User: The target is an acyl-CoA N-acyltransferase from Omphalotaceae.

Target sequence: MFETDRLRLRAVREADFENLMVLFNHDRVEKMLTSGFVVPLGVKAEKELREMCSSRLLYVIIETKDNHEFVGFISLWDAQMKNRDARLGMALLPSFWGRGYATEVLRFIIDYAFRQLALHRVSLHVFGNNTAAIKVYNKVGFVQEGVQRKANWIDGKWQDVIWMAVLDEDWEASKQEGPNPKTVS

Starting nanobody, numbered sequentially along the chain: QVQLQESGGGLVQAGGSLRLSCAASGRTDLILTMGWFRQAPGKEREFVAAIRWITGRTYDADSVKGRFAISRDNAKNTVYLQMNSLKPEDTAVYYCAASITLGDVSDPAYYDYWGQGTQVTVSS

Predicted starting complex, target first:
């Protein structure tokens, strides 16, 4: 079952595309996700979204278990099967920020990626001004691997693009963690 | 965290028009949906219209379809309800509502914030 303590991860349904379009058009969300122009997303973007949902390694809706409220999405994409590497993307509606939901989902998806998909690594990029996301990624075990200096222009400022990853060996080490945590070698 | 203030109610003759306004203040960055509901004396609160704040997609109750139109002004954080071809049965207190989550736009339970209401009276 694709569930956490408070959340359910489920397949995309037709009705979800309206909610996803609201999410991706949200000013506070679009600015933190896109390397492209911040623009109103319409019919062309919705068509592309439908293609992404059907073609990615994983594309699931995050909803609350109690009342089935739409929270956001999480995805594994750009899978490199020779190297067993995939990129992670996620976003939550701002009204659900600050509740530990991102941490909860990420821990589940990281475990799922290594346990069920046999991946070697999961990677992502995040913009330097998204300090909340960076803190969450560090907390769940992502390690910074590099910086594309001043690579994204948002709100009149150049933002660094920070690359982070977690490895299967990091995941193996974390499964033995208790009162004496171990470092990944 | 969101405050809503309706205006534009009043007395109007049947067949007339009226435009209601609802100004939002506070954490308006969290608003996903704005809606209008109405309640006549002795009746349940009824969905009238809603708009998705970000996409502009609109929803109308069957009872007002073709006569009422919801719209928004981004710069003023304001939603409007244009009411045309008014009938005596449109007489009610009209409430503005806002939601910071996504749910059934016609269900009052999914709206987190409510205005105090404005009276619309349609005389025959």
């Amino acid at each position: 079952m694709f569930e956490t303590d408070r959340l359910r991860l489920r397949a995309v349904r037709e009705a979800d595309f309206e909610n996803l379009m609201v999410l991706f058009n949200h000013d506070r969300v679009e600015k933190m996700l896109t390397s492209g122009f911040v623009v109103p997303l319409g019919v062309k973007a919705e068509k592309e979204l439908r293609e992404m949902c059907s073609s990615r390694l994983l594309y699931v809706i995050i909803e609350t278990k109690d009342n089935h409220e739409f929270v956001g999405f999480i995805s594994l994409w750009d899978a490199q099967m020779k190297n067993r590497d995939a990129r992670l993307g996620m976003a939550l509606l701002p009204s659900f920020w600050g509740r530990g939901y991102a941490t909860e989902v990420l821990r589940f998806i990281i475990d799922y990626a290594f346990r069920q998909l046999a991946l070697h690594r999961v990677s992502l990029h995040v913009f330097g001004n998204n300090t909340a996301a960076i803190k969450v990624y560090n907390k769940v075990g992502f390690v910074q691997e590099g910086v594309q200096r001043k690579a994204n222009w948002i709100d009149g400022k150049w933002q660094d693009v920070i690359w982070m990853a977690v490895l299967d060996e990091d995941w193996e080490a974390s499964k033995q963690e208790g009162p004496n945590p171990k470092t990944v070698s | 965290q969101v405050q809503l203030q309706e205006s534009g109610g009043g007395l109007v003759q049947a067949g007339g028009s009226l435009r209601l306004s609802c100004a939002a203040s506070g954490r308006t960055d969290l608003i996903l949906t704005m809606g209008w509901f109405r309640q006549a004396p002795g009746k349940e609160r009824e969905f009238v219209a809603a708009i998705r704040w970000i996409t502009g997609r609109t929803y109308d109750a069957d009872s007002v379809k073709g006569r009422f139109a919801i719209s928004r002004d981004n710069a003023k954080n304001t939603v409007y309800l244009q009411m045309n071809s008014l009938k005596p049965e449109d007489t009610a207190v009209y409430y503005c509502a806002a939601s910071i989550t996504l749910g059934d736009v016609s269900d009052p339970a999914y709206y987190d914030y409510w205005g105090q209401g404005t009276q619309v009276t349609v005389s025959s």

Expert: All structures and outcomes here come from computational prediction, and none has been tested experimentally.

User: What does L30I do in the nanobody's CDR1?

Expert: It is predicted to be damaging. L30 rests against the target's P94, whereas the mutant has no reliable binding pose. Isoleucine is similarly hydrophobic but branches closer to the backbone, so shape may matter here.

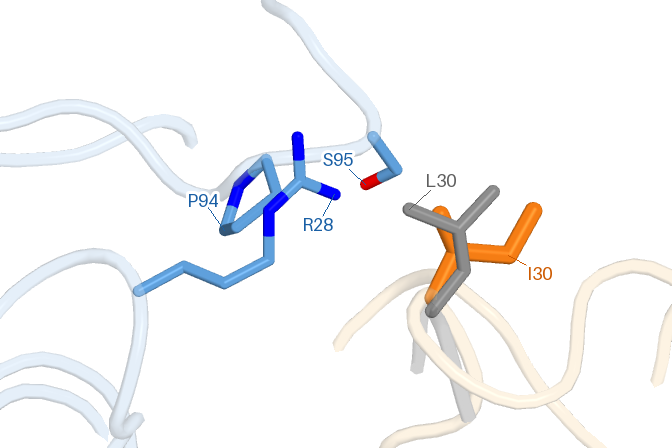
L30I is shown near target R28, P94 and S95, with the old side chain gray, the new one orange and target residues blue. In every panel, a dashed line is a polar contact in that particular model; the discussion ignores those that don't recur across predictions.

User: And L32F, in the same loop?

Expert: This is expected to hurt badly. L32 contacts the target's L93, and with phenylalanine the model cannot place the nanobody with confidence. The rigid ring may be too bulky for the space.

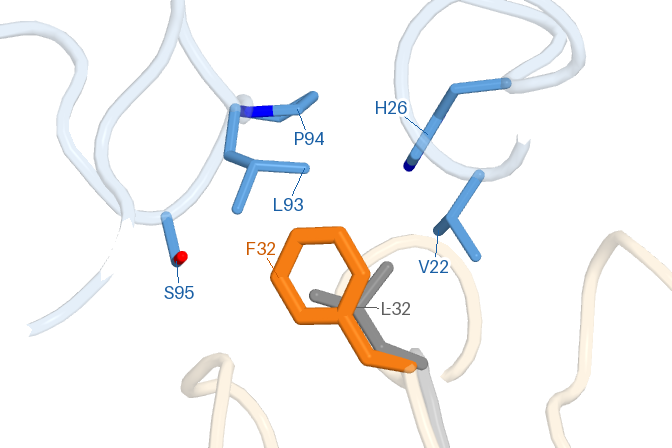
L32F, overlaid on the parent sequence's pose, is shown with target V22, H26 and L93.

User: How does D29Q fare?

Expert: The mutation is predicted to be harmful. The binder's D29 forms a salt bridge with target R28 and a backbone hydrogen bond to H26. Glutamine gives up the charge, apparently with nothing to compensate, though the mutant's pose is too uncertain to tell.

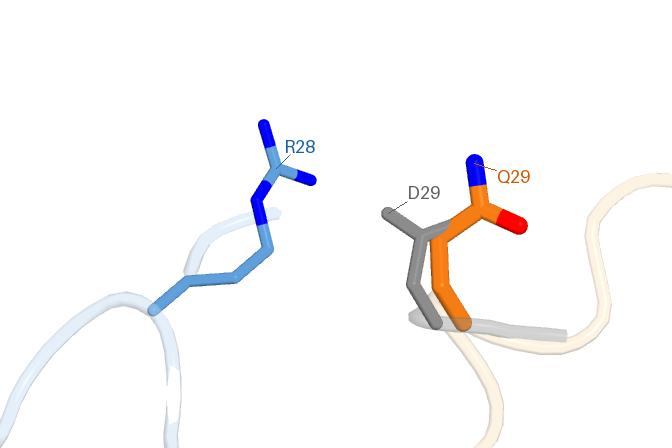
D29Q is shown beside target R28.

User: What about I54Y in CDR2?

Expert: It is predicted to be advantageous, and this mutant becomes the parent sequence. I54 lies against the target's N25 and H26. Tyrosine keeps those contacts, reaches D27 and hydrogen-bonds to H26, while the binder's T55 gains a contact with target M21. A broad ring with a polar tip seems to suit this polar patch.

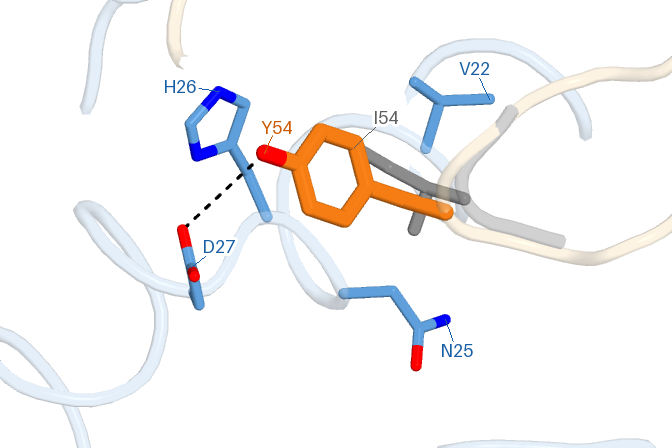
I54Y is shown with target N25, H26 and D27.

User: What happens with L30A+R52Y?

Expert: The pair is predicted to be highly damaging. In the parent sequence, L30 touches target P94, while R52 in CDR2 forms a salt bridge with target E18 and leans on V22. The mutant has no dependable pose, and this result alone cannot separate the two mutations.

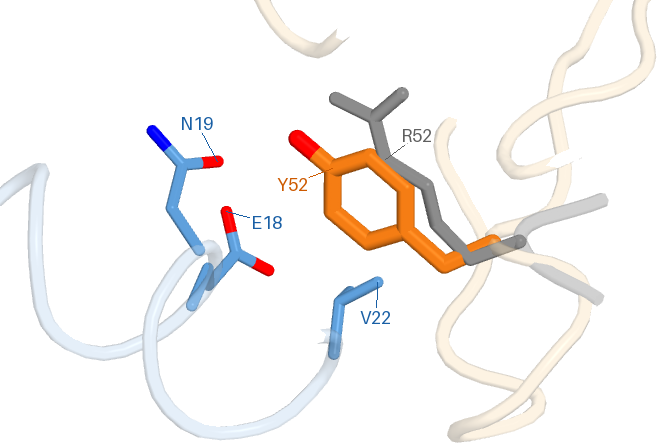
R52Y, from L30A+R52Y, is shown near target E18, N19 and V22.

User: And R52Y by itself?

Expert: Alone it is predicted to be tolerated, with no clear gain, so the parent sequence keeps R52. Tyrosine loses the salt bridge but sits against target E18 and V22, which may make up for it. That points to L30A, alone or in combination, as the trouble in the double mutant.

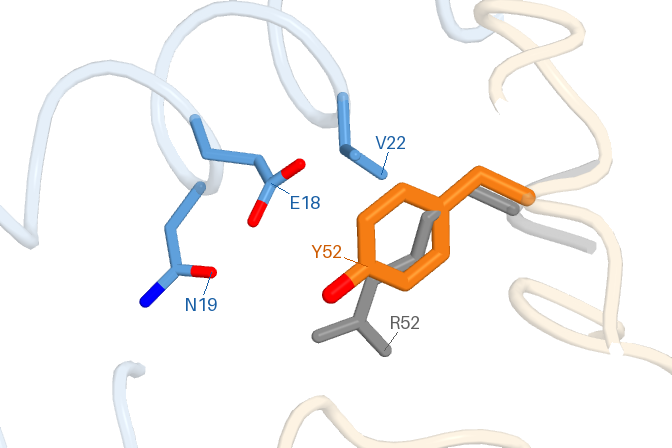
R52Y is shown with target E18, N19 and V22.

User: How about Y54G?

Expert: Glycine is expected to hurt severely. It removes the side chain that covers the target's N25, H26 and D27 and hydrogen-bonds to H26, and no convincing pose remains. The loop may also become more flexible.

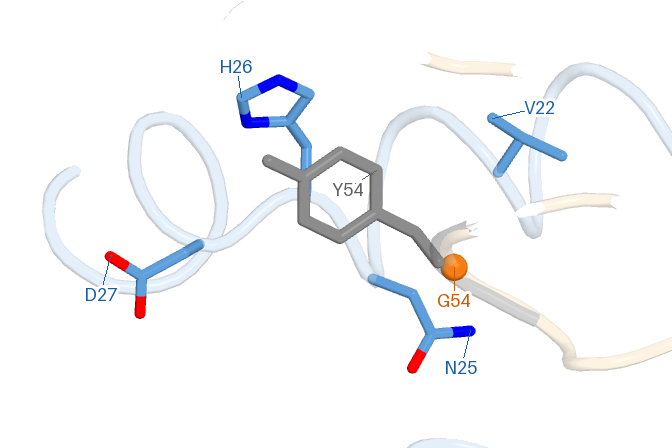
Y54G is shown near target N25, H26 and D27.

User: What is the prediction for D29Y?

Expert: This one is expected to help, and it joins I54Y in the parent sequence. The salt bridge to target R28 disappears, but tyrosine still lies against R28, keeps the backbone hydrogen bond to H26 and also reaches P94. Aromatic rings pair well with arginine and proline, which may be why tyrosine can replace the charge where glutamine cannot.

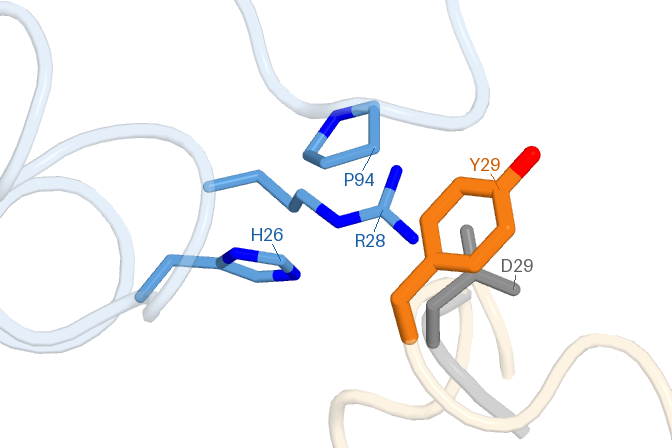
D29Y is shown with target H26, R28 and P94.

User: What does Y54W do?

Expert: It is predicted to be harmless but no better, so Y54 stays. Like tyrosine, tryptophan covers the target's N25, H26 and D27 and hydrogen-bonds to H26. Either ring seems able to fill the role.

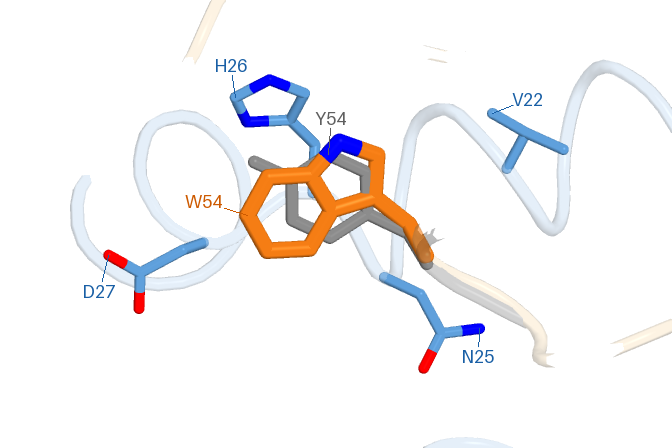
Y54W is shown with target N25, H26 and D27.

User: And Y54T+T55V?

Expert: Together they are predicted to be harmful. The binder's T54 still touches target N25 and H26, but loses D27 and trades the hydrogen bond to H26 for one to the backbone of V22. V55 keeps threonine's contacts with target M21 and V22 and adds N25. Losing the ring is a plausible cause, though neither mutation is isolated.

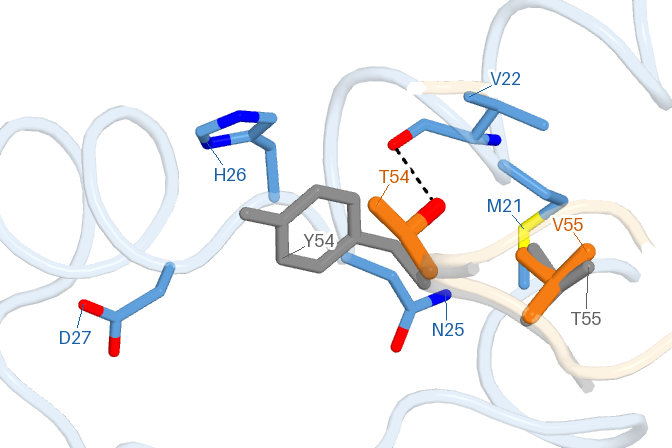
Y54T+T55V is shown with target M21, V22, N25, H26 and D27.

User: How does L30Y+L32P come out?

Expert: A very damaging effect is predicted. In the parent sequence, L30 now meets target P94 and S95, and L32 meets V22 and L93. The mutant cannot be positioned reliably. Tyrosine might crowd its site and proline might distort CDR1, and either or both could be responsible.

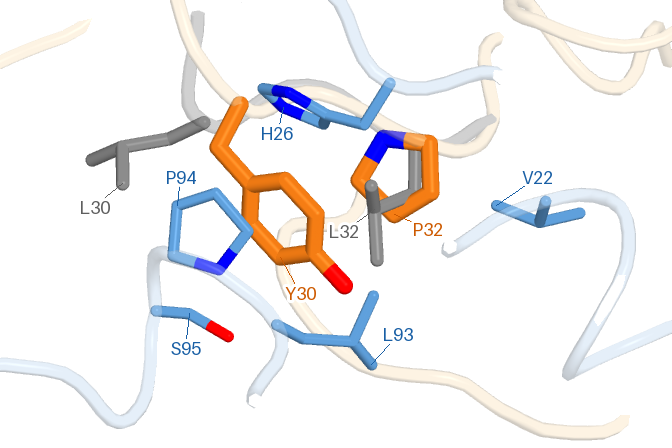
L30Y+L32P, overlaid on the parent sequence's pose, is shown with target V22, L93, P94 and S95.

User: What about Y29W?

Expert: Tryptophan is predicted to be tolerated, without enough difference to replace Y29. It keeps the backbone hydrogen bond to target H26 and the contact with R28, but no longer touches P94. This suggests that a ring against R28 matters more than reaching P94.

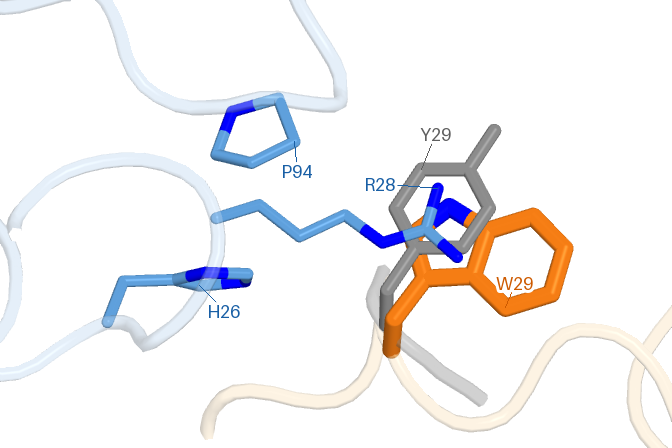
Y29W is shown with target H26, R28 and P94.

User: What happens with T55I+Y110R?

Expert: The combination is predicted to be helpful, and both mutations enter the parent sequence. T55 touches target M21 and V22, and the larger, more hydrophobic isoleucine extends that to E18 and N25. In CDR3, Y110 has no stable contact with the target, whereas arginine forms a salt bridge with E69. Meanwhile the binder's R52 and R57 stop packing against V22 and E18, respectively. Either mutation, or both, could supply the gain.

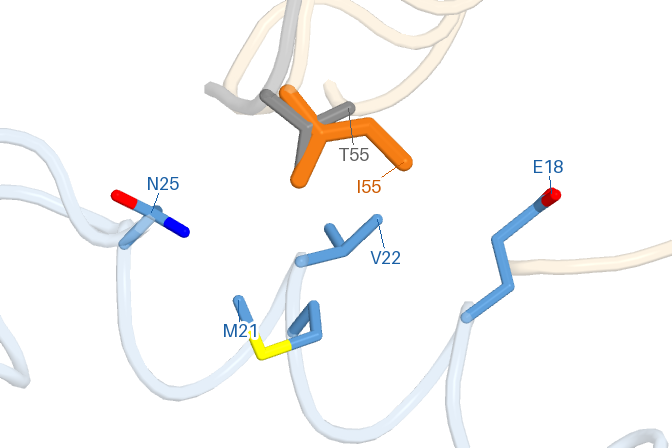
T55I, from T55I+Y110R, is shown with target E18, M21, V22 and N25.

User: And L30D+Y59A?

Expert: This mutant is expected to be very harmful. L30 sits against target P94 and S95, but aspartate only grazes R28 and P94. At binder position 59, alanine loses tyrosine's hydrogen bond to target E18 and has no lasting contact. The binder's Y29 leaves P94 and hydrogen-bonds to R28, and Y54 picks up D27. A charge may suit leucine's site poorly, but the two mutations' effects cannot be separated here.

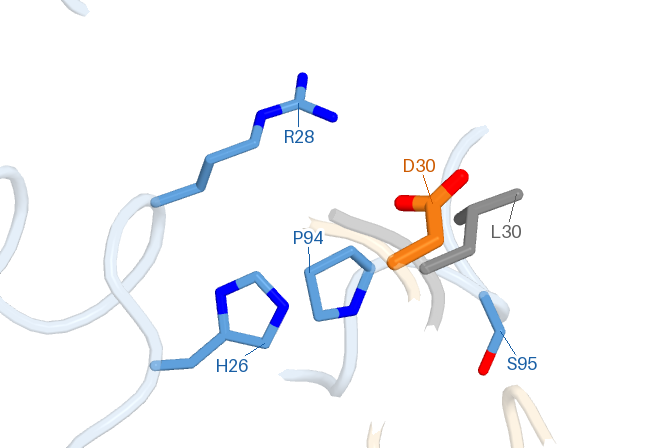
L30D, from L30D+Y59A, is shown with target R28, P94 and S95.

User: What does R52K do?

Expert: Lysine is predicted to be harmless, with no clear advantage, so R52 remains. It preserves the salt bridge to target E18 and also lies against that residue. The binder's R57 regains its packing with E18, while I55 loses N25. With tyrosine also accepted earlier, position 52 looks fairly permissive.

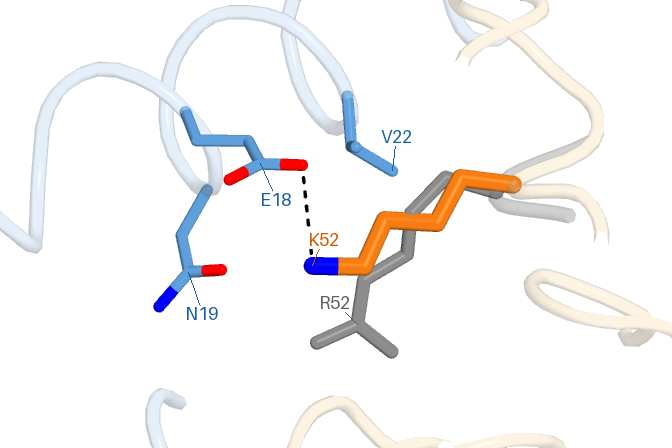
R52K is shown with target E18, N19 and V22.

User: How does Y54I fare in this background?

Expert: Returning to isoleucine is expected to hurt, so Y54 is kept. Tyrosine here contacts target N25 and H26, without its earlier hydrogen bond. Isoleucine touches both as well as V22, while the binder's I55 loses N25. These contacts do not readily explain the drop, but it fits a preference for an aromatic ring at position 54.

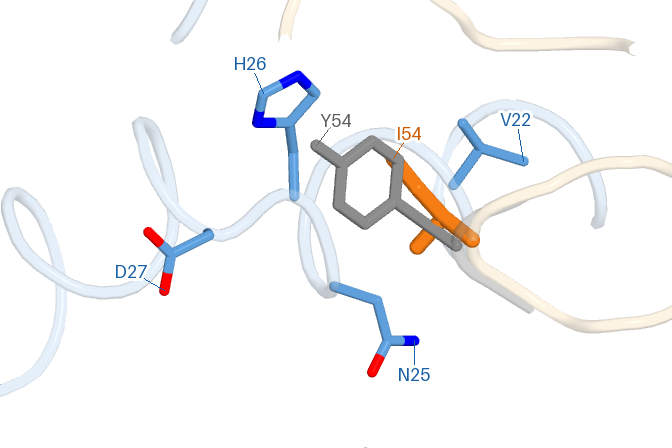
Y54I is shown with target V22, N25 and H26.

User: And Y59R?

Expert: It is predicted to be tolerated, and the parent sequence stays as it is. The hydrogen bond from Y59 to target E18 is lost, and arginine finds no stable partner despite its complementary charge. That bond therefore seems dispensable, which makes L30D the likelier problem in L30D+Y59A, although Y59A is never examined alone.

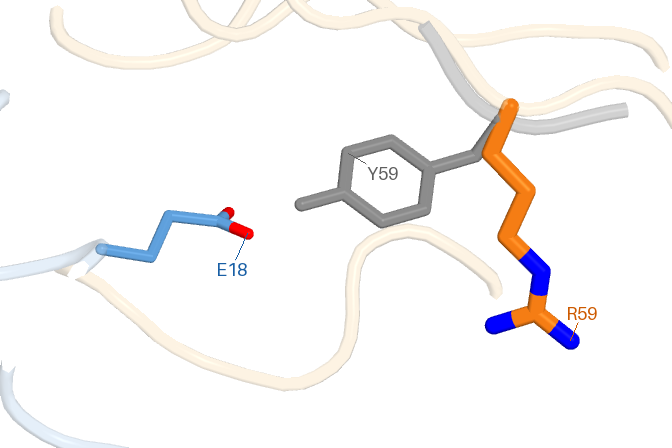
Y59R is shown near target E18.

User: Which design is best overall, and what does this target want from a binder?

Expert: The best carries D29Y+I54Y+T55I+Y110R. It is predicted to be far better than the starting nanobody, with moderate confidence in its interface.

Final sequence: QVQLQESGGGLVQAGGSLRLSCAASGRTYLILTMGWFRQAPGKEREFVAAIRWYIGRTYDADSVKGRFAISRDNAKNTVYLQMNSLKPEDTAVYYCAASITLGDVSDPARYDYWGQGTQVTVSS

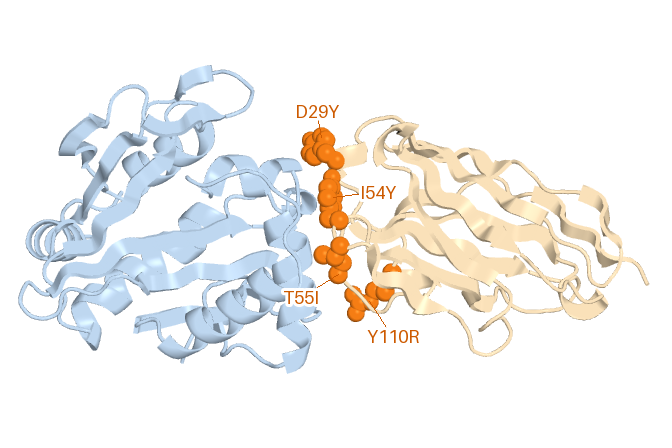
The final complex has the target in pale blue, the binder in pale orange and the side chains that differ from the start as orange spheres.

The predictions favor aromatic rings at binder positions 29 and 54, the first against target R28 and the second over N25 and H26. Tyrosine and tryptophan do about equally well at both. They also favor keeping the leucines at binder positions 30 and 32, against target P94 and S95 and against L93, respectively. Every mutant that alters either one fares worse, though only L30I and L32F are examined singly.

The binder's I55, a hydrophobic side chain on the target helix around M21 and V22, and R110, a positive charge beside target E69, are favored as a pair. In CDR3, I100 contacts target S95, T101 meets E69 and F96, and L102 nestles among N19, V22, F70 and L93, but their preferences are unexplored. The binder's R52, R57 and Y59 surround target E18, where there is more freedom: position 52 accepts lysine or tyrosine, and position 59 accepts arginine.

The predictions argue against glutamine at binder position 29, small or aliphatic side chains at 54, and even conservative replacements for the leucines at 30 and 32.